The starting design is a 94-residue minibinder that rests its second and fifth helices against a DUF4350 domain-containing protein from Pirellulales, possibly a single domain of it. Nothing here is measured in the laboratory: all structures and effects on binding are model predictions.

Target: MLRPRFTLRVMLAVTAIVAVVMWRHVDWHNQRGEAIRSGRVAGGHPVPAPGLLRLFGESGYNALLVDPAMDAQEINQLRSLFPEAAYPYGRIGEF

Starting design: SIFDELGLPEKLRPIFVFFLEFIRDKFKPGMSEEELLEVGRPFIEAIRAAKSEEEVVENVKEVAKERFPDYENAGDFGENYANVFKIIWKILLQ

On the binder's helix 2, Ile15 touches target Leu65 and Phe95, and Phe18 touches target Gly44. Binder helix 5 runs from target Ile36 and Arg37, across the strands holding Val41 and Leu65, to the loop bearing Asp67 and Pro68. Edits are all to the binder, and the starting design is the first running best.

What does Phe18Leu + Lys90Arg do? Phe18 lies against target Gly44, while Lys90 forms a salt bridge with target Asp67 and touches Pro68.

Result: The mutant is predicted to bind worse and is dropped. Leu18 touches target Gly44, His45 and Tyr89. Arg90 keeps the salt bridge and trades target Pro68 for a hydrogen bond to the Gly39 backbone. Either edit could be responsible.

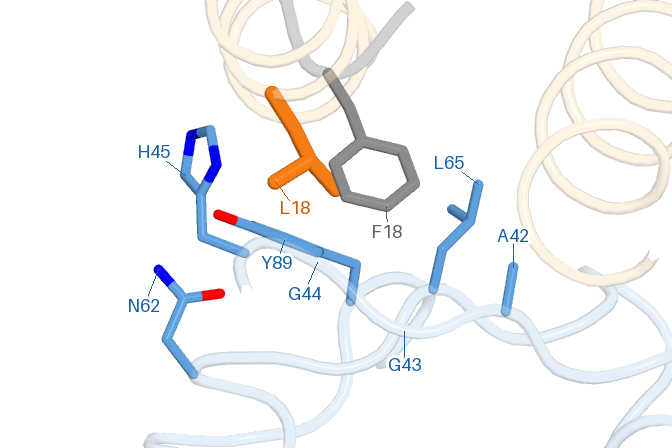
Phe18Leu near target Gly44, His45 and Tyr89, with the old side chain gray, the new one orange and target residues blue. These views use one predicted model apiece and draw its polar contacts as dashes; some don't hold up in repeat predictions, and the text doesn't count them.

How does Pro14Arg + Ile91Trp fare? Pro14, in helix 2, grazes target Tyr89, and Ile91, in helix 5, rests on target Pro68.

Result: It comes out far behind in the prediction and is discarded. The model cannot place it reliably, so no contacts explain the loss.

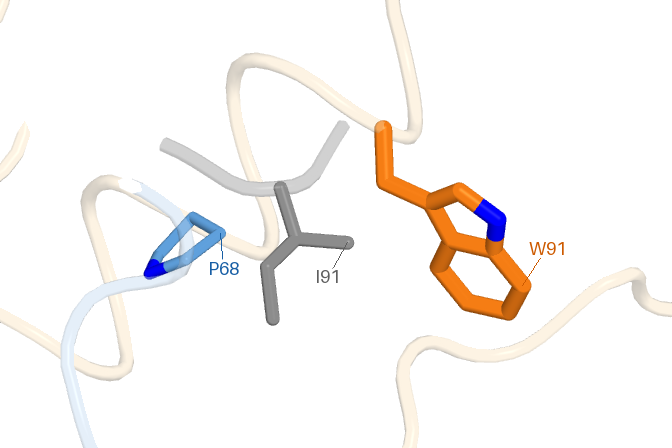
Ile91Trp beside target Pro68, overlaid on the earlier design's pose.

What happens with Ile87Leu? Ile87, in helix 5, nestles among target Arg40, Val41, Leu65 and Val66.

Result: The calculation disfavors it, and Ile87 stays. Leucine keeps those neighbors and adds target Asp67. The two side chains are isomers, so shape probably matters here beyond hydrophobicity.

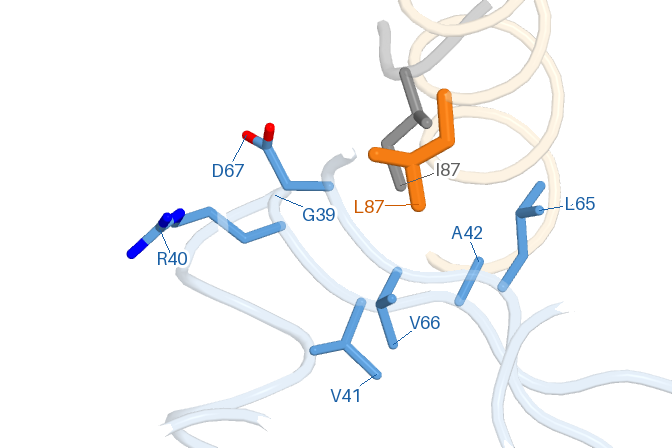
Ile87Leu among target Arg40, Val41, Leu65, Val66 and Asp67.

What about Glu79Val + Asn80Thr, in helix 5? Glu79 leans on target Ile36 and Arg37. Asn80 touches target Ala42 and Gly43, hydrogen-bonding to the latter's backbone.

Result: The pair is inferior by the score and is not kept. Val79 loses target Arg37, and the shorter Thr80 loses the hydrogen bond and only brushes its neighbors. These losses may outweigh new contacts from binder Lys11 and Leu12 to target Ile92.

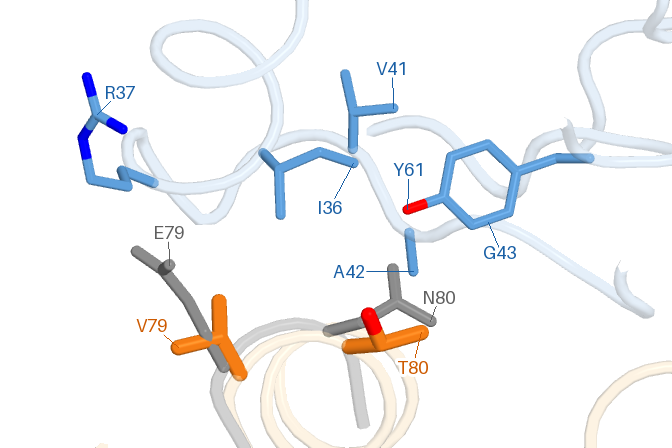
Glu79Val + Asn80Thr near target Ile36, Arg37, Ala42 and Gly43.

How does Ile15Met + Ile87Val compare? Ile15 touches target Leu65 and Phe95, and Ile87 sits against both target strands, at Val41 and Leu65.

Result: Predicted binding is much worse, and both edits are dropped. With no trustworthy pose, the cause is unclear, although the smaller valine might leave a gap.

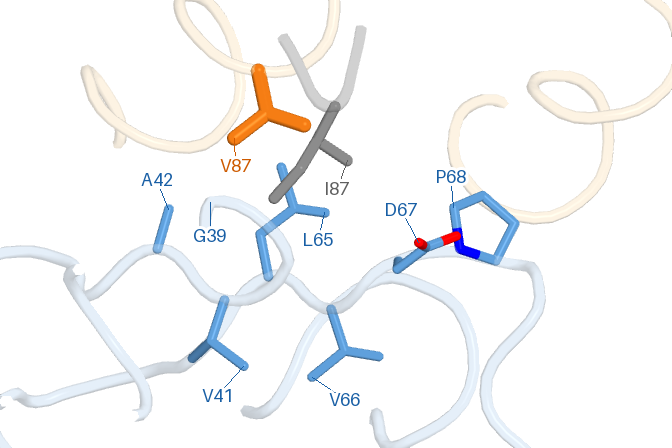
Ile87Val near target Val41, Leu65 and Val66.

What does Ile91Trp do alone? The isoleucine's partner is target Pro68.

Result: This mutant comes out ahead in the prediction and becomes the running best. Trp91 hydrogen-bonds to the backbone of target Val66 and touches Pro68 and Gly90, while binder Pro14 gains target Phe95. The likely advantage is a ring that both covers proline and offers an NH donor, which isoleucine's side chain lacks. The earlier double mutant's loss thus points to Pro14Arg, alone or in combination.

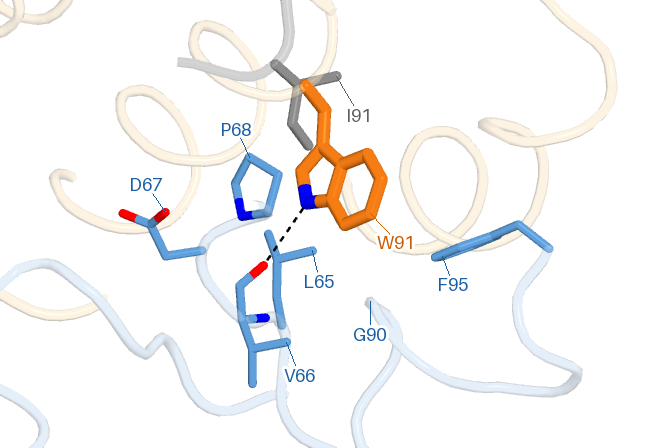
Ile91Trp beside target Val66, Pro68 and Gly90.

What follows from Glu10Pro + Asp76Glu? Neither Glu10, in helix 2, nor Asp76, in a loop, touches the target consistently.

Result: The pair is computed to be strongly unfavorable and is discarded. No dependable pose emerges to explain this. Proline may disturb the helix, but neither edit is tested alone.

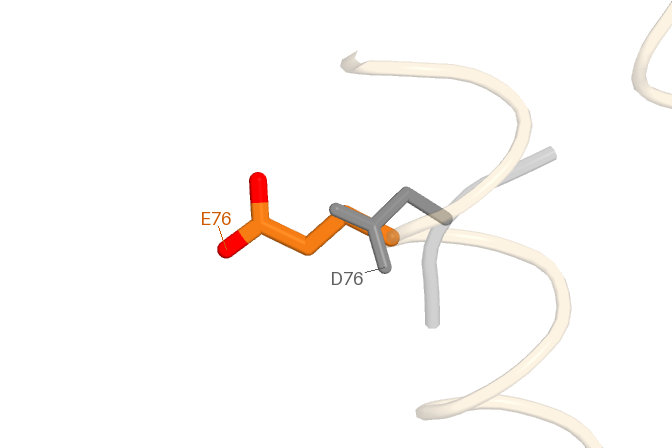
Asp76Glu overlaid on the earlier design's pose, with no target residue near enough to draw.

How does Val17Ile fare? Val17, in helix 2, has no lasting target contact.

Result: The prediction is about level, so Val17 stays. Ile17 finds no partner either. Elsewhere, binder Phe18 loses target Gly43 and binder Trp91 loses target Gly90, at no evident cost.

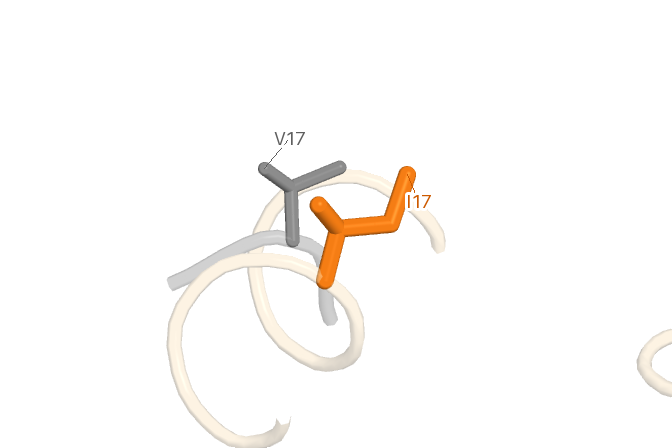
Val17Ile, with no target residue near enough to draw.

What about Ile15Thr + Tyr81Asp? Ile15 lies against target Leu65 and Phe95, while Tyr81, in helix 5, makes no regular target contact.

Result: The mutant is superior by the score, and both edits join Trp91 in the running best. Thr15 only skims target Leu65, and Asp81 has no steady partner, so their own contacts do not explain the gain. Binder Phe18 now has broad contact with the target, and binder Val17 and Glu21 touch target Phe95. Helix 2 may have settled differently, but neither edit can be credited separately.

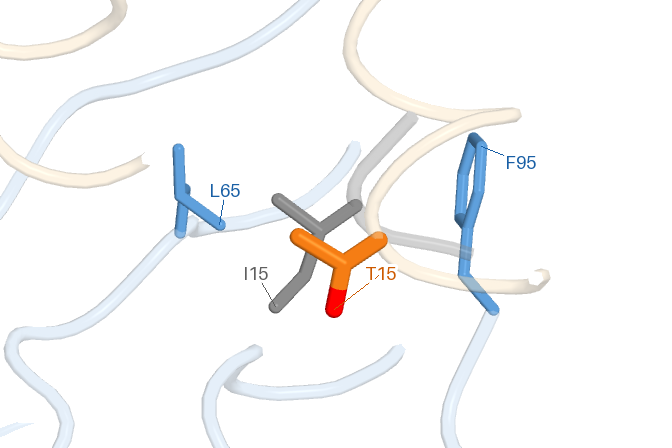
Ile15Thr near target Leu65 and Phe95.

What does Phe18Leu do alone? Phe18 here spans target Gly43, Gly44, Ala63, Leu64 and Leu65.

Result: It is computed to be unfavorable, and Phe18 stays. Leu18 retains only target Leu65, which binder Val84 also picks up. Glycines leave the backbone exposed, and a flat ring probably covers such a surface better than leucine can.

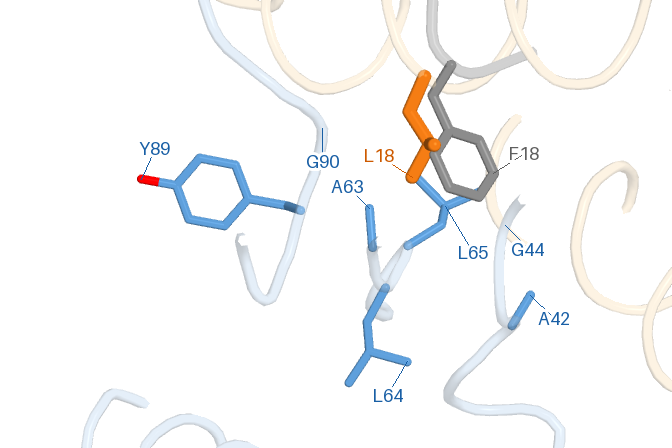
Phe18Leu near target Gly44, Ala63, Leu64 and Leu65.

How does Val17Ile fare in this background? Val17 now touches target Phe95.

Result: The score hardly moves, and the edit is left behind. Ile17 loses the contact, suggesting that it contributes little.

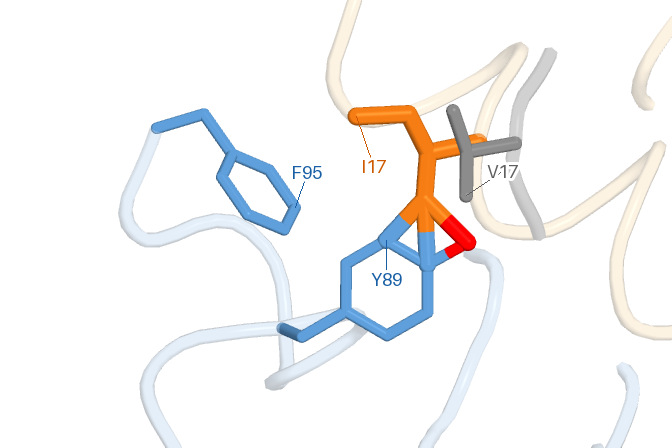
Val17Ile near target Tyr89 and Phe95.

What happens with Val17Ile + Glu21Asp? Both original residues, a turn apart on helix 2, touch target Phe95.

Result: The calculation has no clear preference, so the running best stands. Both lose target Phe95, and Asp21 forms a salt bridge with target Arg91. Such charge pairs often gain little because they must compete with water.

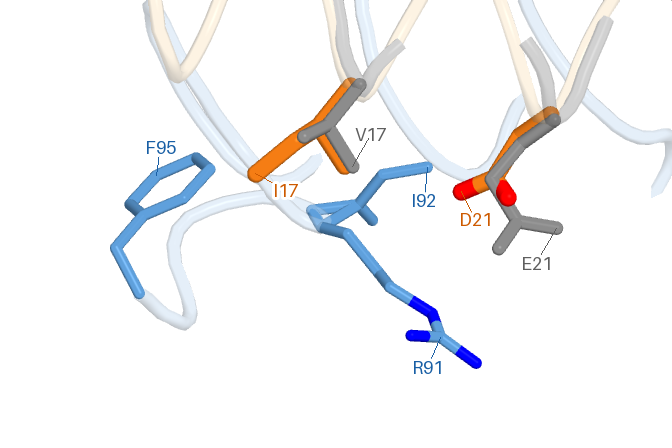
Val17Ile + Glu21Asp near target Arg91 and Phe95.

How does Phe18Leu + Lys90His compare? Phe18 covers the target patch from Gly43 to Leu65, and Lys90 pairs with target Asp67 beside Pro68.

Result: This mutant is predicted to bind worse and is set aside. Leu18 touches just target Ala63 and Leu65. His90 keeps target Pro68 and replaces the Asp67 salt bridge with a hydrogen bond. Phe18Leu is unfavorable alone, so it could account for the loss.

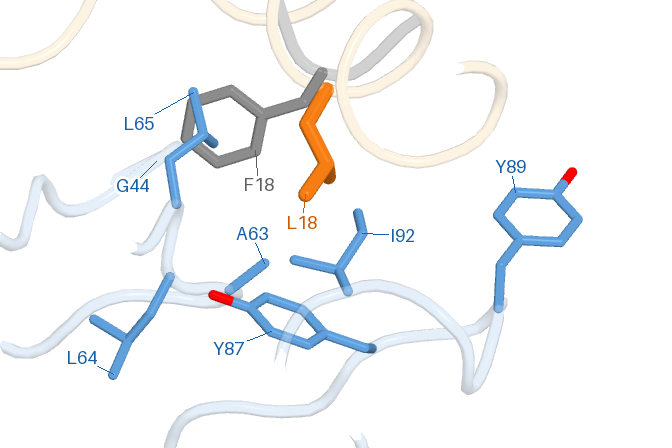
Phe18Leu near target Gly44, Ala63 and Leu65.

What does Glu21Asp do alone? Glu21 rests on target Phe95.

Result: Predicted binding is essentially unchanged, and Glu21 stays. The shorter Asp21 holds no steady contact, not even with target Arg91, so this position seems peripheral.

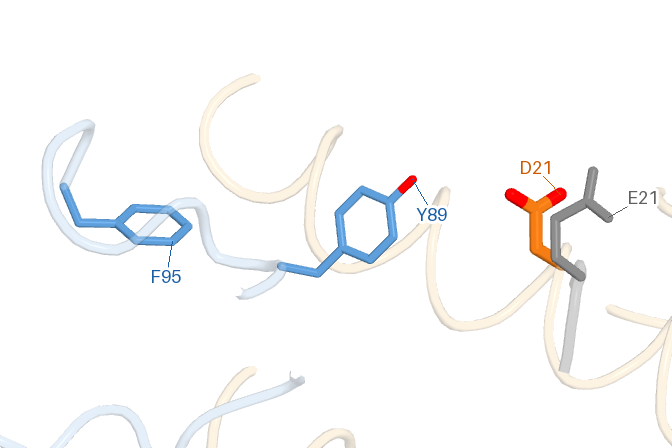
Glu21Asp near target Tyr89 and Phe95.

What about Trp91His? Trp91 hydrogen-bonds to the backbone of target Val66 and lies on Pro68.

Result: The two are roughly tied by the score, and Trp91 is retained. His91 preserves both interactions, suggesting that a ring with a donor matters more than tryptophan's full bulk.

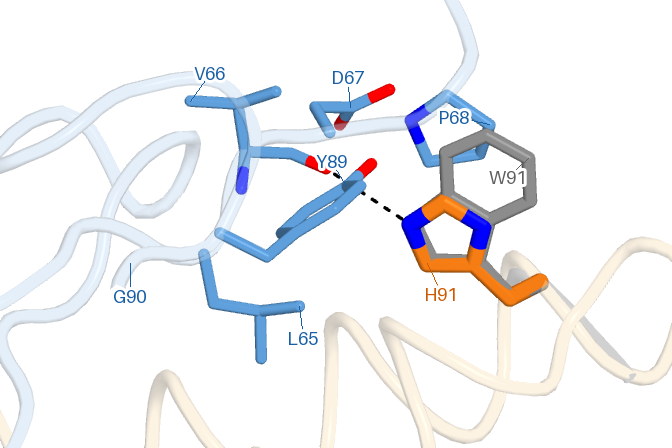
Trp91His beside target Val66 and Pro68.

How does Pro14Tyr + Phe18Tyr fare? Pro14 lightly touches target Phe95, and Phe18 covers target Gly43, Gly44 and Ala63 through Leu65.

Result: The pair is disfavored by the calculation and dropped. Tyr14 grazes target Tyr89. Tyr18 hydrogen-bonds to the backbone of target Ala42, Gly43 and Gly44, but loses packing against Gly43 and Leu64. Burying a hydroxyl may cost more than those bonds return, or replacing the proline may be responsible.

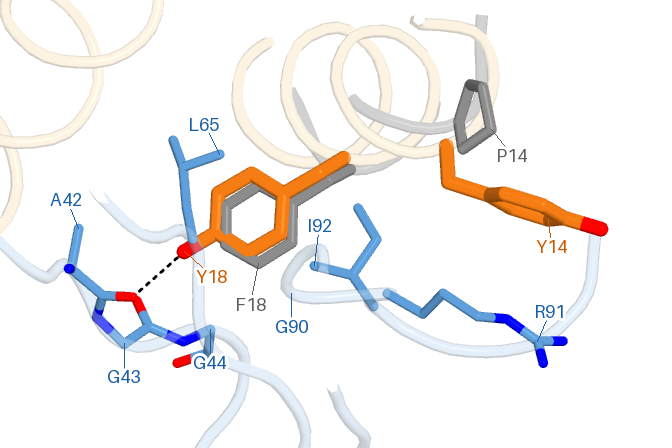
Pro14Tyr + Phe18Tyr near target Ala42, Gly43, Gly44 and Leu65.

What follows from Glu21Met + Lys90Phe? Glu21 touches target Phe95, and Lys90 has its salt bridge to target Asp67 and its contact with Pro68.

Result: The mutant comes out about even in the prediction and is not adopted. Met21 keeps target Phe95, Phe90 keeps only target Pro68, and binder Pro14 gains target Tyr89. The salt bridge looks dispensable, unless other changes offset its loss.

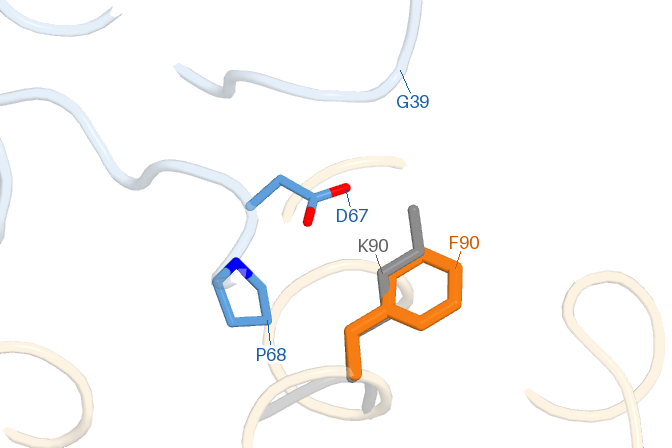
Lys90Phe near target Asp67 and Pro68.

What does Ile87His + Gln94Phe do? Ile87 sits among target Arg40, Val41, Leu65 and Val66, while Gln94, in the binder's tail, touches target Pro68.

Result: It falls behind in the prediction and is not kept. His87 hydrogen-bonds to target Asp67 and the Gly39 backbone but leaves Arg40 and Val41, while Phe94 stays on Pro68. Among other shifts, binder Asn83 loses target Gly39. Poorer fit at position 87 would agree with the leucine result, though Phe94 may contribute.

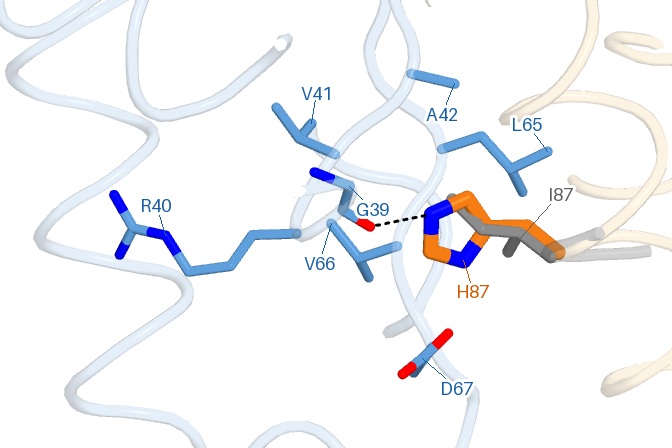
Ile87His among target Gly39, Val41, Leu65, Val66 and Asp67.

The overall best carries Ile15Thr + Tyr81Asp + Ile91Trp. It is predicted to bind far better than the start, with a confidently modelled interface.

Final design: SIFDELGLPEKLRPTFVFFLEFIRDKFKPGMSEEELLEVGRPFIEAIRAAKSEEEVVENVKEVAKERFPDYENAGDFGENDANVFKIIWKWLLQ

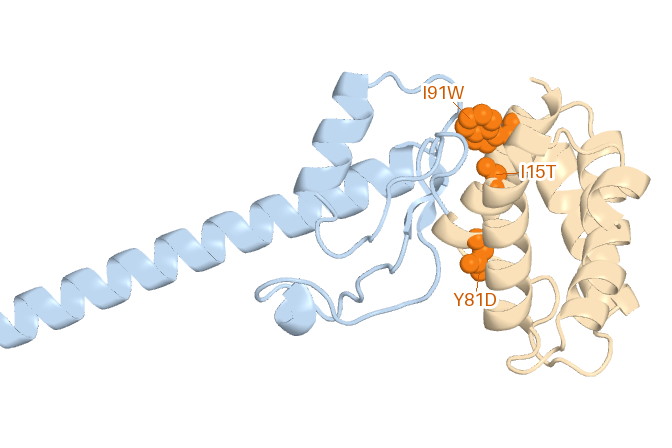
The whole final complex, with the target pale blue, the binder pale orange and side chains that differ from the start as orange spheres.

For this target, the predictions favor phenylalanine at binder position 18, over target Gly43, Gly44 and Ala63 through Leu65, and isoleucine at binder 87, against target Val41 and Leu65. At binder 91 they favor a ring with a donor, tryptophan or histidine, that covers target Pro68 and bonds to the Val66 backbone. Binder Asn80 and Asn83 supply further backbone hydrogen bonds, though Asn80 is changed only alongside Glu79 and Asn83 is never varied. Binder Thr15 and Asp81 are favored as a pair.

Binder positions 17 and 21 tolerate the edits tried, and position 90 may not need its charge. The calculations argue against leucine at binder 18 or 87 and, less certainly because the edits come in pairs, against replacing binder Pro14 or introducing Pro10. At 18 and 87, they appear to favor close nonpolar fit over added hydrogen bonds.